# Changing a minibinder against a MIP18 family-like domain

The target was a MIP18 family-like domain-containing protein from Verrucomicrobiota. The site, made mostly of loops, mixes greasy side chains with polar groups and exposed backbone. A binder here has to cover the nonpolar surface while replacing any hydrogen bonds that the polar groups made with water.

Target sequence: MNPIETECWEELKCVYDPEIPVNIVDLGLVYAVEAETIEKGAIDITVTMTLTHPGCTMGPYIMAQAKDRLSAIPDVKNVTMELVWDPPWTQERLSEAGKMQLGLL

Starting binder, 91 residues: MRKEEMERLVREYFESAEFENPEKARRIAEFFLELVREAEGEELSEEIQFRLLSRFFILGRIFPGNPNLERVMEAILRENPEYREAYEAAR

In silico complex, binder last:
Amino acid sequence: MNPIETECWEELKCVYDPEIPVNIVDLGLVYAVEAETIEKGAIDITVTMTLTHPGCTMGPYIMAQAKDRLSAIPDVKNVTMELVWDPPWTQERLSEAGKMQLGLL
Amino acid sequence: MRKEEMERLVREYFESAEFENPEKARRIAEFFLELVREAEGEELSEEIQFRLLSRFFILGRIFPGNPNLERVMEAILRENPEYREAYEAAR
């Protein structure tokens, strides 16, 4: 994973689900982060993520927070948030830290 | 639904849930109760009830099979029948 993608993952850990007090990375909502250098000093980010259920009305809020944080990274010009429903989210996607925050561990 | 009734249902669920870390369970319960207490007046708005339903749905996927979870979700669905089709489709 390149350094920009690593930084993106760290920034996404600062984004929280407003319905469950766990960040979206530890919840397992972020499926992929891809950074592409378009030209010298210009990087495009694509985040592929899901929500815990299709009826979640907080999705736009979560995605806006994520986009804002990643857009502040130096040299990042565009951030695309891609919402997917396949594969569907399951509890197996919770990180160990997410499980600890929810009292599973 | 009345705030008092929802607070009781929330407490009953979290008292019956099998969390391995009780201090974190209490913190999560307080997170739910804070939403209930933000409601204006004595009745929960449709919006707050939907947000509570969403929170319980997530917990139900993580901790399936708790009867008190089913009771609180059913209480919300009874008051808000328009959500029932979407809820059943998401199960």
């Amino acid at each position: 994973m390149n350094p920009i993608e690593t930084e993106c993952w760290e920034e996404l850990k600062c984004v929280y689900d407003p319905e469950i007090p766990v960040n979206i990375v530890d919840l397992g909502l972020v499926y992929a982060v891809e950074a592409e250098t378009i030209e010298k000093g210009a990087i495009d980010i694509t985040v592929t993520m899901t929500l815990t259920h299709p009826g979640c009305t907080m999705g736009p809020y979560i995605m806006a927070q994520a986009k804002d944080r990643l857009s502040a990274i130096p040299d990042v010009k565009n951030v695309t948030m891609e919402l997917v429903w396949d594969p569907p989210w399951t509890q197996e996607r919770l990180s160990e830290a997410g499980k600890m925050q929810l009292g599973l561990l | 639904m009345r705030k008092e009734e929802m607070e009781r249902l929330v407490r009953e669920y979290f008292e019956s849930a099998e969390f391995e870390n009780p201090e974190k369970a209490r913190r999560i319960a307080e997170f739910f109760l804070e939403l209930v207490r933000e409601a204006e007046g004595e009745e929960l708005s449709e919006e707050i009830q939907f947000r509570l339903l969403s929170r319980f749905f997530i917990l139900g996927r993580i901790f399936p099979g708790n009867p008190n979870l089913e009771r609180v979700m059913e209480a919300i669905l009874r008051e808000n029948p328009e959500y029932r089709e979407a809820y059943e489709a998401a199960r």

All structures were computed, and the effect of each change was inferred from those predictions rather than measured. Each round began from the running best and was compared with it.

## Round 1: E20D+R51A+F63M

The starting binder had no reliable placement on the target, so its loop residues E20 and F63 and its helix 3 residue R51 had no known partners. With E20D+R51A+F63M, the predicted outcome was a decline in binding. The variant was also unplaced, leaving no contacts to explain the result, and the start was kept.

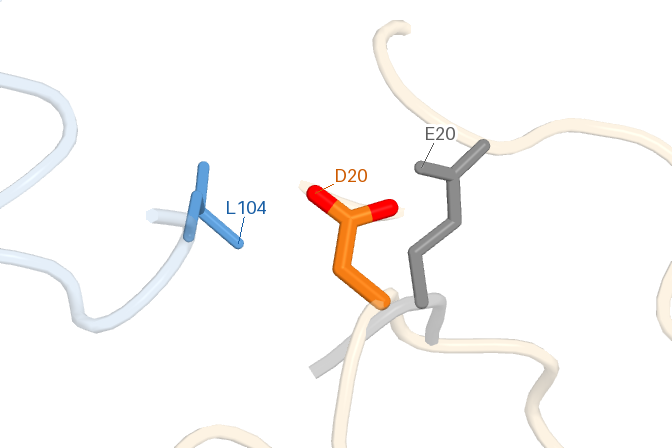
E20D near target L104, with the old binder laid onto the new pose; in the close-ups, old side chains are gray, new ones orange and target residues blue. In every panel, a dashed line is a polar contact in that particular model; the text counts only contacts that most of the models share.

## Round 2: R51K+R61K+I62W

These changes exchanged two arginines for lysines and enlarged an isoleucine, all on binder helix 3 and none with assignable contacts. R51K+R61K+I62W appeared detrimental to predicted binding and was dropped. The placement stayed uncertain, and no single change could be blamed.

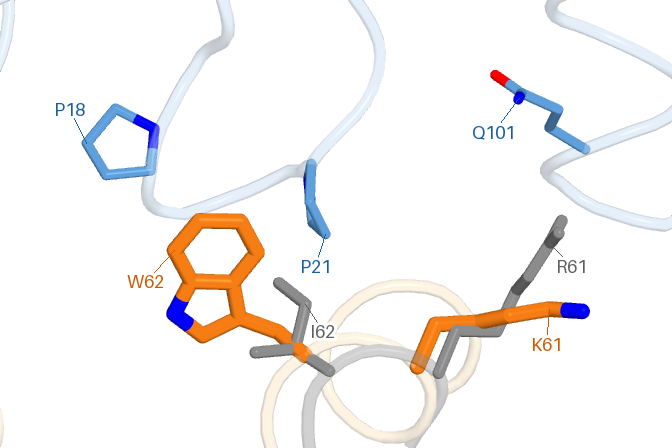
I62W and R61K with target P18, P21 and Q101, the old binder laid onto the new pose.

## Round 3: I62M

Binder I62, still without known partners, became a flexible methionine. Carrying I62M, the binder was expected to attach less firmly. No dependable interface emerged to suggest why, and isoleucine stayed.

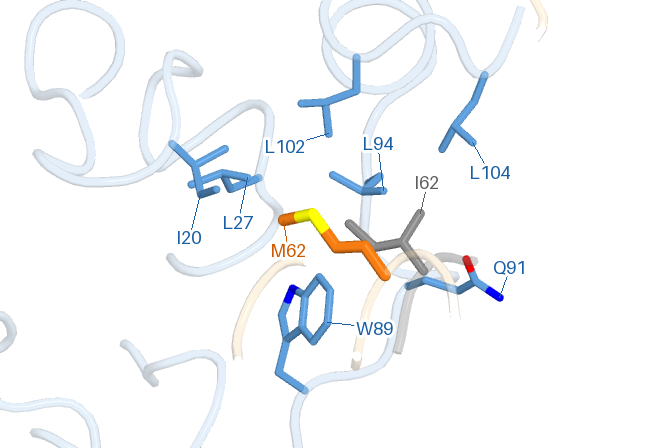
I62M with target I20, W89, Q91, L94 and L104 among the surrounding residues.

## Round 4: I28L

Binder I28, on helix 2, likewise had no established contacts. When placed in the running best, I28L seemed favorable to predicted binding and was carried forward. The binder now had a well-defined position, with L28 against target P21. Leucine branches farther from the backbone than isoleucine and is more at home in helices, which may have helped it fit against the proline ring.

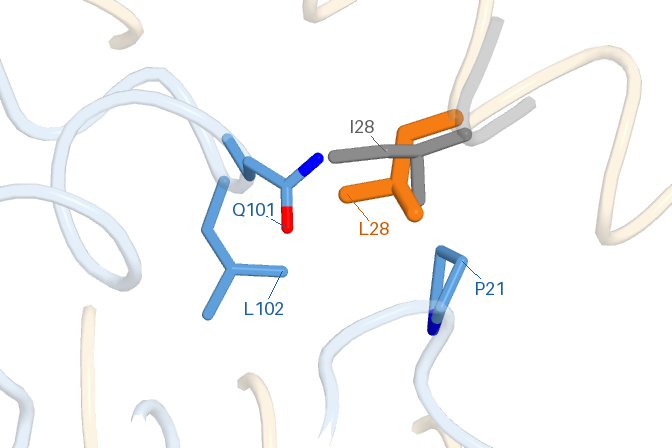
I28L with target P21, Q101 and L102.

## Round 5: F31W

Binder F31, on helix 2, rested against target E19 and P21. Once F31W was made, the modelled grip was looser than that of the running best. The binder lost its defined position, perhaps because the larger indole did not fit beside this target loop. F31 was retained.

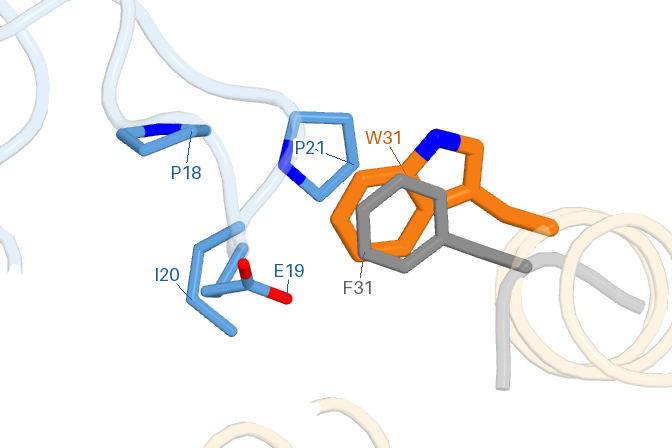
F31W beside target P18, E19, I20 and P21.

## Round 6: K24L+R51D+I62S

Binder K24, on helix 2, hydrogen-bonded to the backbone of target M100 and touched M100 and G103. Binder R51 formed a salt bridge with target E19, while I62 met target L94 and L104. The computed outcome of K24L+R51D+I62S was a steep decline in binding, and the set was discarded.

No reliable placement remained. Each change was a plausible cause: leucine cannot donate a side-chain hydrogen bond, aspartate would repel the glutamate, and serine offers leucines little nonpolar surface.

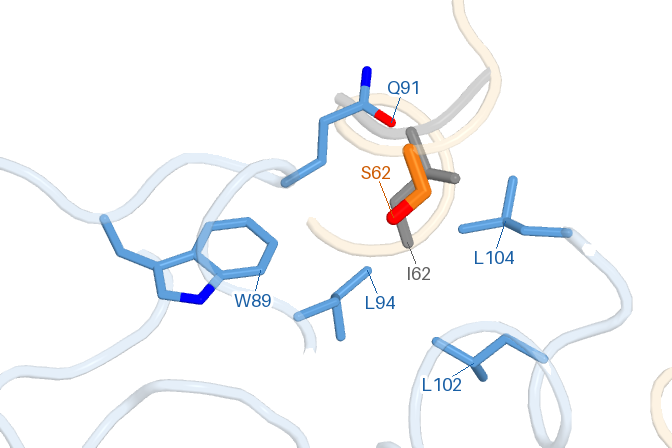
I62S with target W89, Q91, L94, L102 and L104, the variant laid onto the earlier design's pose.

## Round 7: E20R+K24R+F63M

Binder E20 made a backbone-to-backbone hydrogen bond with target G103 and lay along L104 and L105. Binder K24 contacted target M100 and G103, and F63 touched target L104. E20R+K24R+F63M appeared highly beneficial to predicted binding and became the running best.

R20 and M63 kept their predecessors' contacts, while R24 gave up target M100 and lay against Q101 and G103. Elsewhere, binder N21 reached target G103 and L59 reached target I20, although binder R55 lost a hydrogen bond to the target E19 backbone and I62 left target L104. Added positive charge may have suited this acidic target, but the changes were not separated.

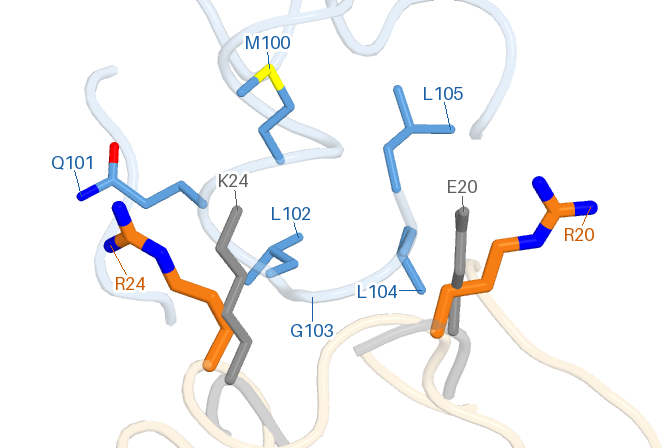
K24R and E20R along target residues M100 to L105.

## Round 8: R20L+L28I+I58L

Binder R20 held target G103 through its backbone and touched L104 and L105. Binder L28 covered target P21 and L102, and I58, on helix 3, met target I20 and T52. Carrying R20L+L28I+I58L, the binder was predicted to attach far less firmly, so the running best stood.

The placement became uncertain. Undoing the change from round 4 probably contributed, though the other two could also have mattered.

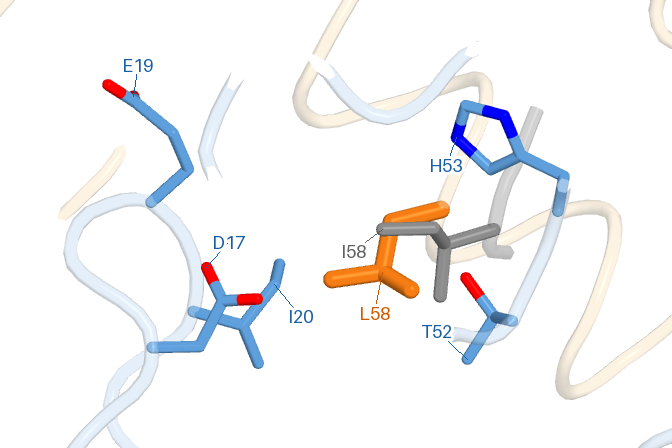
I58L with target D17, E19, I20, T52 and H53.

## Round 9: F19E+R61K+I62L

Binder F19, in a loop, lay across target L102, G103 and L104. Binder R61 hydrogen-bonded to the backbones of target T52 and W89, and I62 touched target W89 and L94. In the running best, F19E+R61K+I62L seemed strongly unfavorable to modelled binding and was set aside.

The model could no longer seat the binder reliably. Putting a carboxylate against leucines is costly, which made F19E a suspect, but an unconfirmed one.

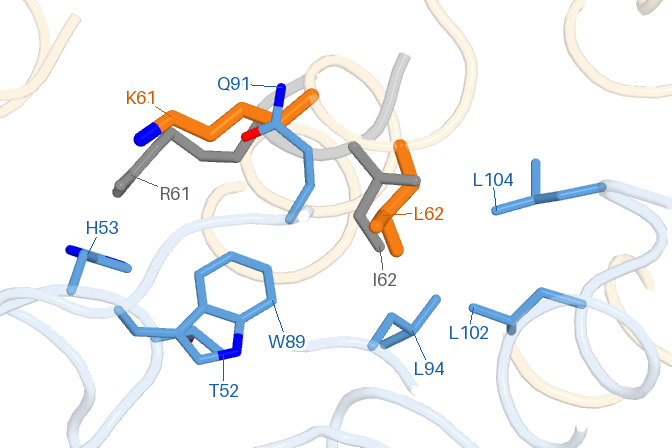
I62L and R61K with target T52, H53, W89, L94 and nearby residues.

## Round 10: F19N+R55W+R61Y

Binder F19 covered target L102 to L104, R55 on helix 3 formed a salt bridge with target E19, and R61 bonded to the target backbone at T52 and W89. Once F19N+R55W+R61Y was made, the expected grip was much looser, and none of the changes was kept.

Again there was no dependable interface. Losing nonpolar cover and a charge pair together could account for that.

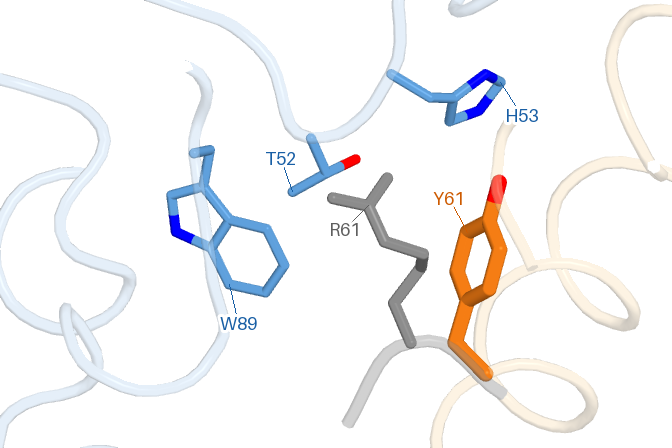
R61Y with target T52, H53 and W89, the variant laid onto the earlier design's pose.

## Round 11: R24H

Binder R24 lay against target Q101 and G103. The predicted outcome of R24H was a large decline in binding, so arginine stayed.

H24 touched target M100 and G103 and hydrogen-bonded to the M100 backbone, much as the original lysine had. That bond was evidently not enough. Histidine is shorter and mostly neutral, so arginine's reach toward target Q101 or its charge may have mattered more.

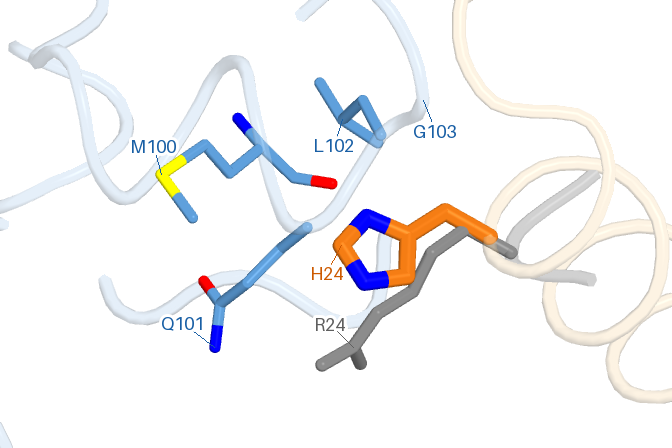
R24H with target M100, Q101, L102 and G103.

## Round 12: F50H+I62H

On binder helix 3, F50 touched target T57, and I62 sat against target W89 and L94. F50H+I62H appeared severely detrimental to computed binding and was not adopted.

The variant had no settled position. Both changes put a polar ring where a hydrocarbon side chain had been, and either could have been costly to bury.

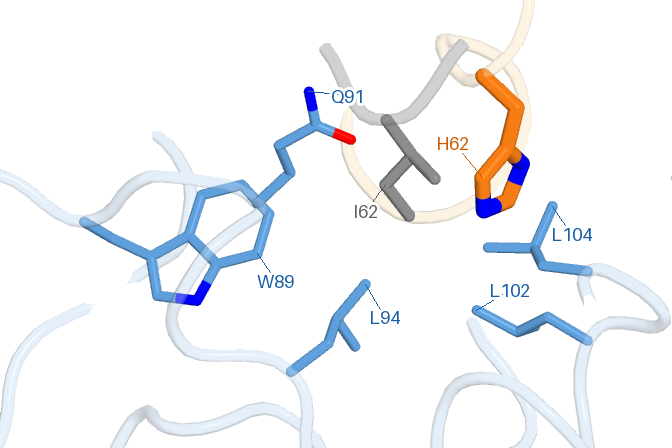
I62H with target W89, Q91, L94, L102 and L104, the variant laid onto the earlier design's pose.

## Round 13: R51H+R61Y+A90Y

Binder R51 paired with target E19, R61 bonded to the backbones of target T52 and W89, and A90, on helix 5, only grazed target H53 and P54. Carrying R51H+R61Y+A90Y, the binder was expected to attach much less firmly, and the set was dropped.

H51 made a hydrogen bond to target E19 in place of the salt bridge. Y61 leaned on target H53 without the backbone bonds, Y90 met target P54 and G55, and binder S54 reached target E19. The new contacts apparently did not make up for the changes, which included losing two positive charges.

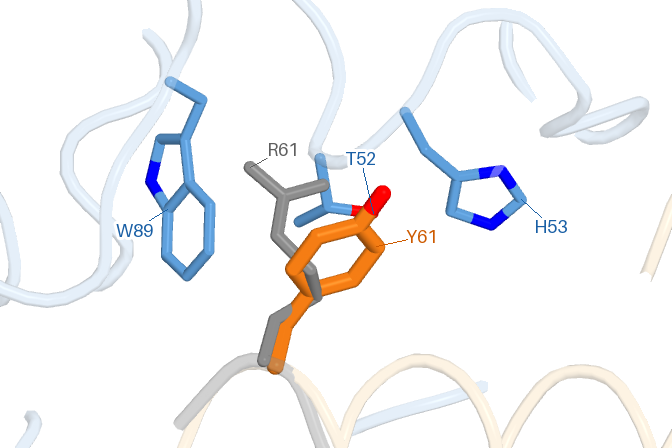
R61Y with target T52, H53 and W89.

## Round 14: F31A

Binder F31 rested on target E19 and P21. When placed in the running best, F31A seemed strongly unfavorable to predicted binding, and phenylalanine remained.

A31 made no persistent contact, and binder L59 lost target I20. Binder R55 regained its bond to the target E19 backbone and I62 returned to target L104, but these did not compensate. Together with round 5, this suggested a space sized for a phenyl ring, underfilled by alanine and crowded by tryptophan.

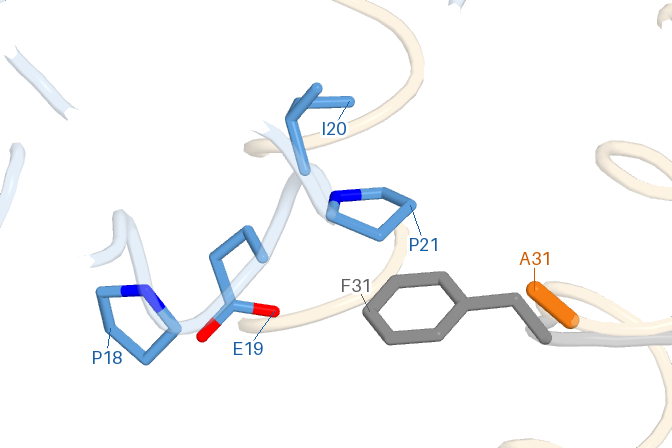
F31A beside target P18, E19, I20 and P21.

## Round 15: F57L+R61K

On binder helix 3, F57 touched target H53, and R61 hydrogen-bonded to the backbones of target T52 and W89. Once F57L+R61K was made, the modelled grip was tighter than that of the running best, and both changes were carried forward.

L57 kept target H53, while K61 lost the hydrogen bonds and lay against target W89. Binder I58 gained target H53, and I62 gained target L104. Smaller side chains may have let the helix settle closer, though neither change was tested alone. R61K had also been in the losing sets of rounds 2 and 9, showing how little a combined result says about one member.

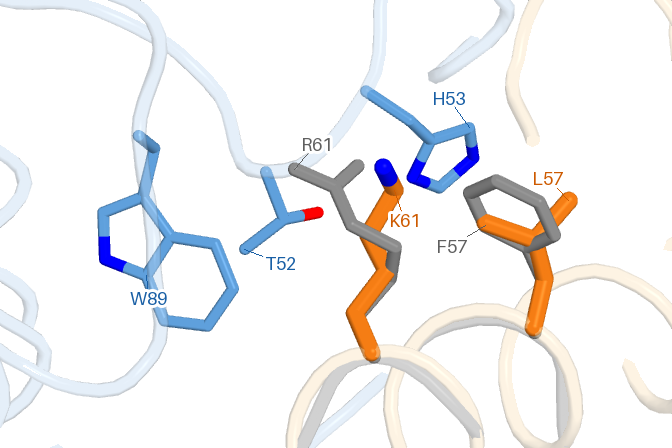
R61K and F57L with target T52, H53 and W89.

## Round 16: R51K

Binder R51 lay against target E19 and formed a salt bridge with it. The computed outcome of R51K was a sharp decline in binding, and arginine was retained.

K51 only brushed target E19, and binder R55 lost a hydrogen bond to the backbone of target P18. Since the charge was unchanged, the reach and shape of arginine's guanidinium group were probably what mattered.

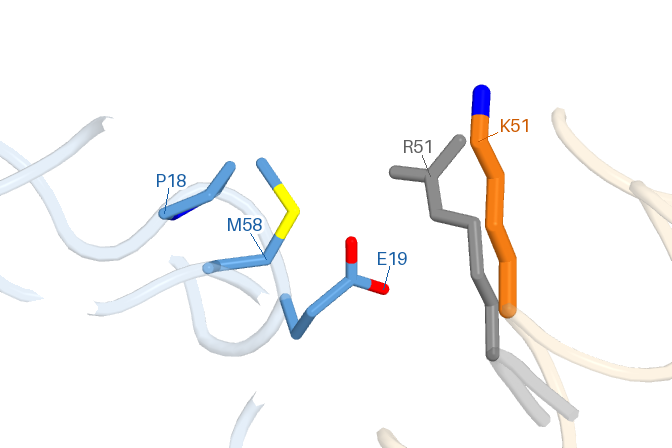
R51K with target P18, E19 and M58.

## The resulting design

The best design came from round 15 and carried E20R+K24R+I28L+F57L+R61K+F63M. It had a well-defined modelled interface and was predicted to bind far better than the start.

Final sequence: MRKEEMERLVREYFESAEFRNPERARRLAEFFLELVREAEGEELSEEIQFRLLSRFLILGKIMPGNPNLERVMEAILRENPEYREAYEAAR

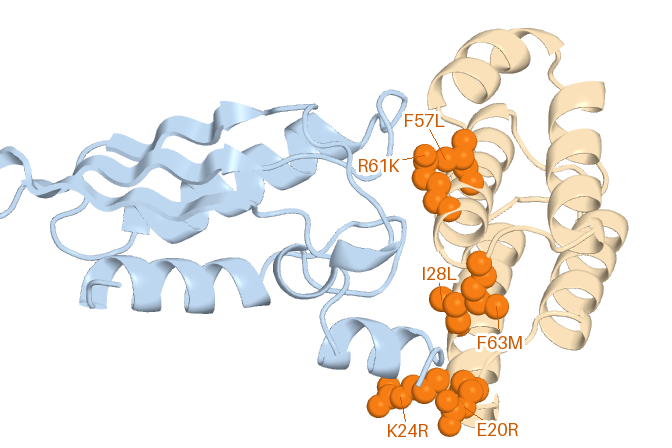
The whole final complex, with the target in pale blue, the binder in pale orange and side chains that differ from the start as orange spheres.

## What this target wants from a binder

Around target P18 to P21, the predictions favored binder L28 and F31 as nonpolar cover and R51 as a partner for target E19, which binder R55 also paired with. Along target Q101 to L105, they favored a long, positive R24. Beside it, binder F19 covered target L102 and G103, and the backbones of R20 and N21 bonded to target G103.

The remaining contacts were largely nonpolar: binder F50 on target T57, L57 and I58 around target H53, K61 and I62 on target W89, and I62 and M63 on target L104. Support for these came mostly from combined changes or the modelled structure alone.

The predictions most clearly disfavored histidine at binder position 24, isoleucine at 28, alanine or tryptophan at 31, and lysine at 51. Polar residues at binder positions 19, 50 and 62 appeared only in losing combinations, so the case against them was less certain.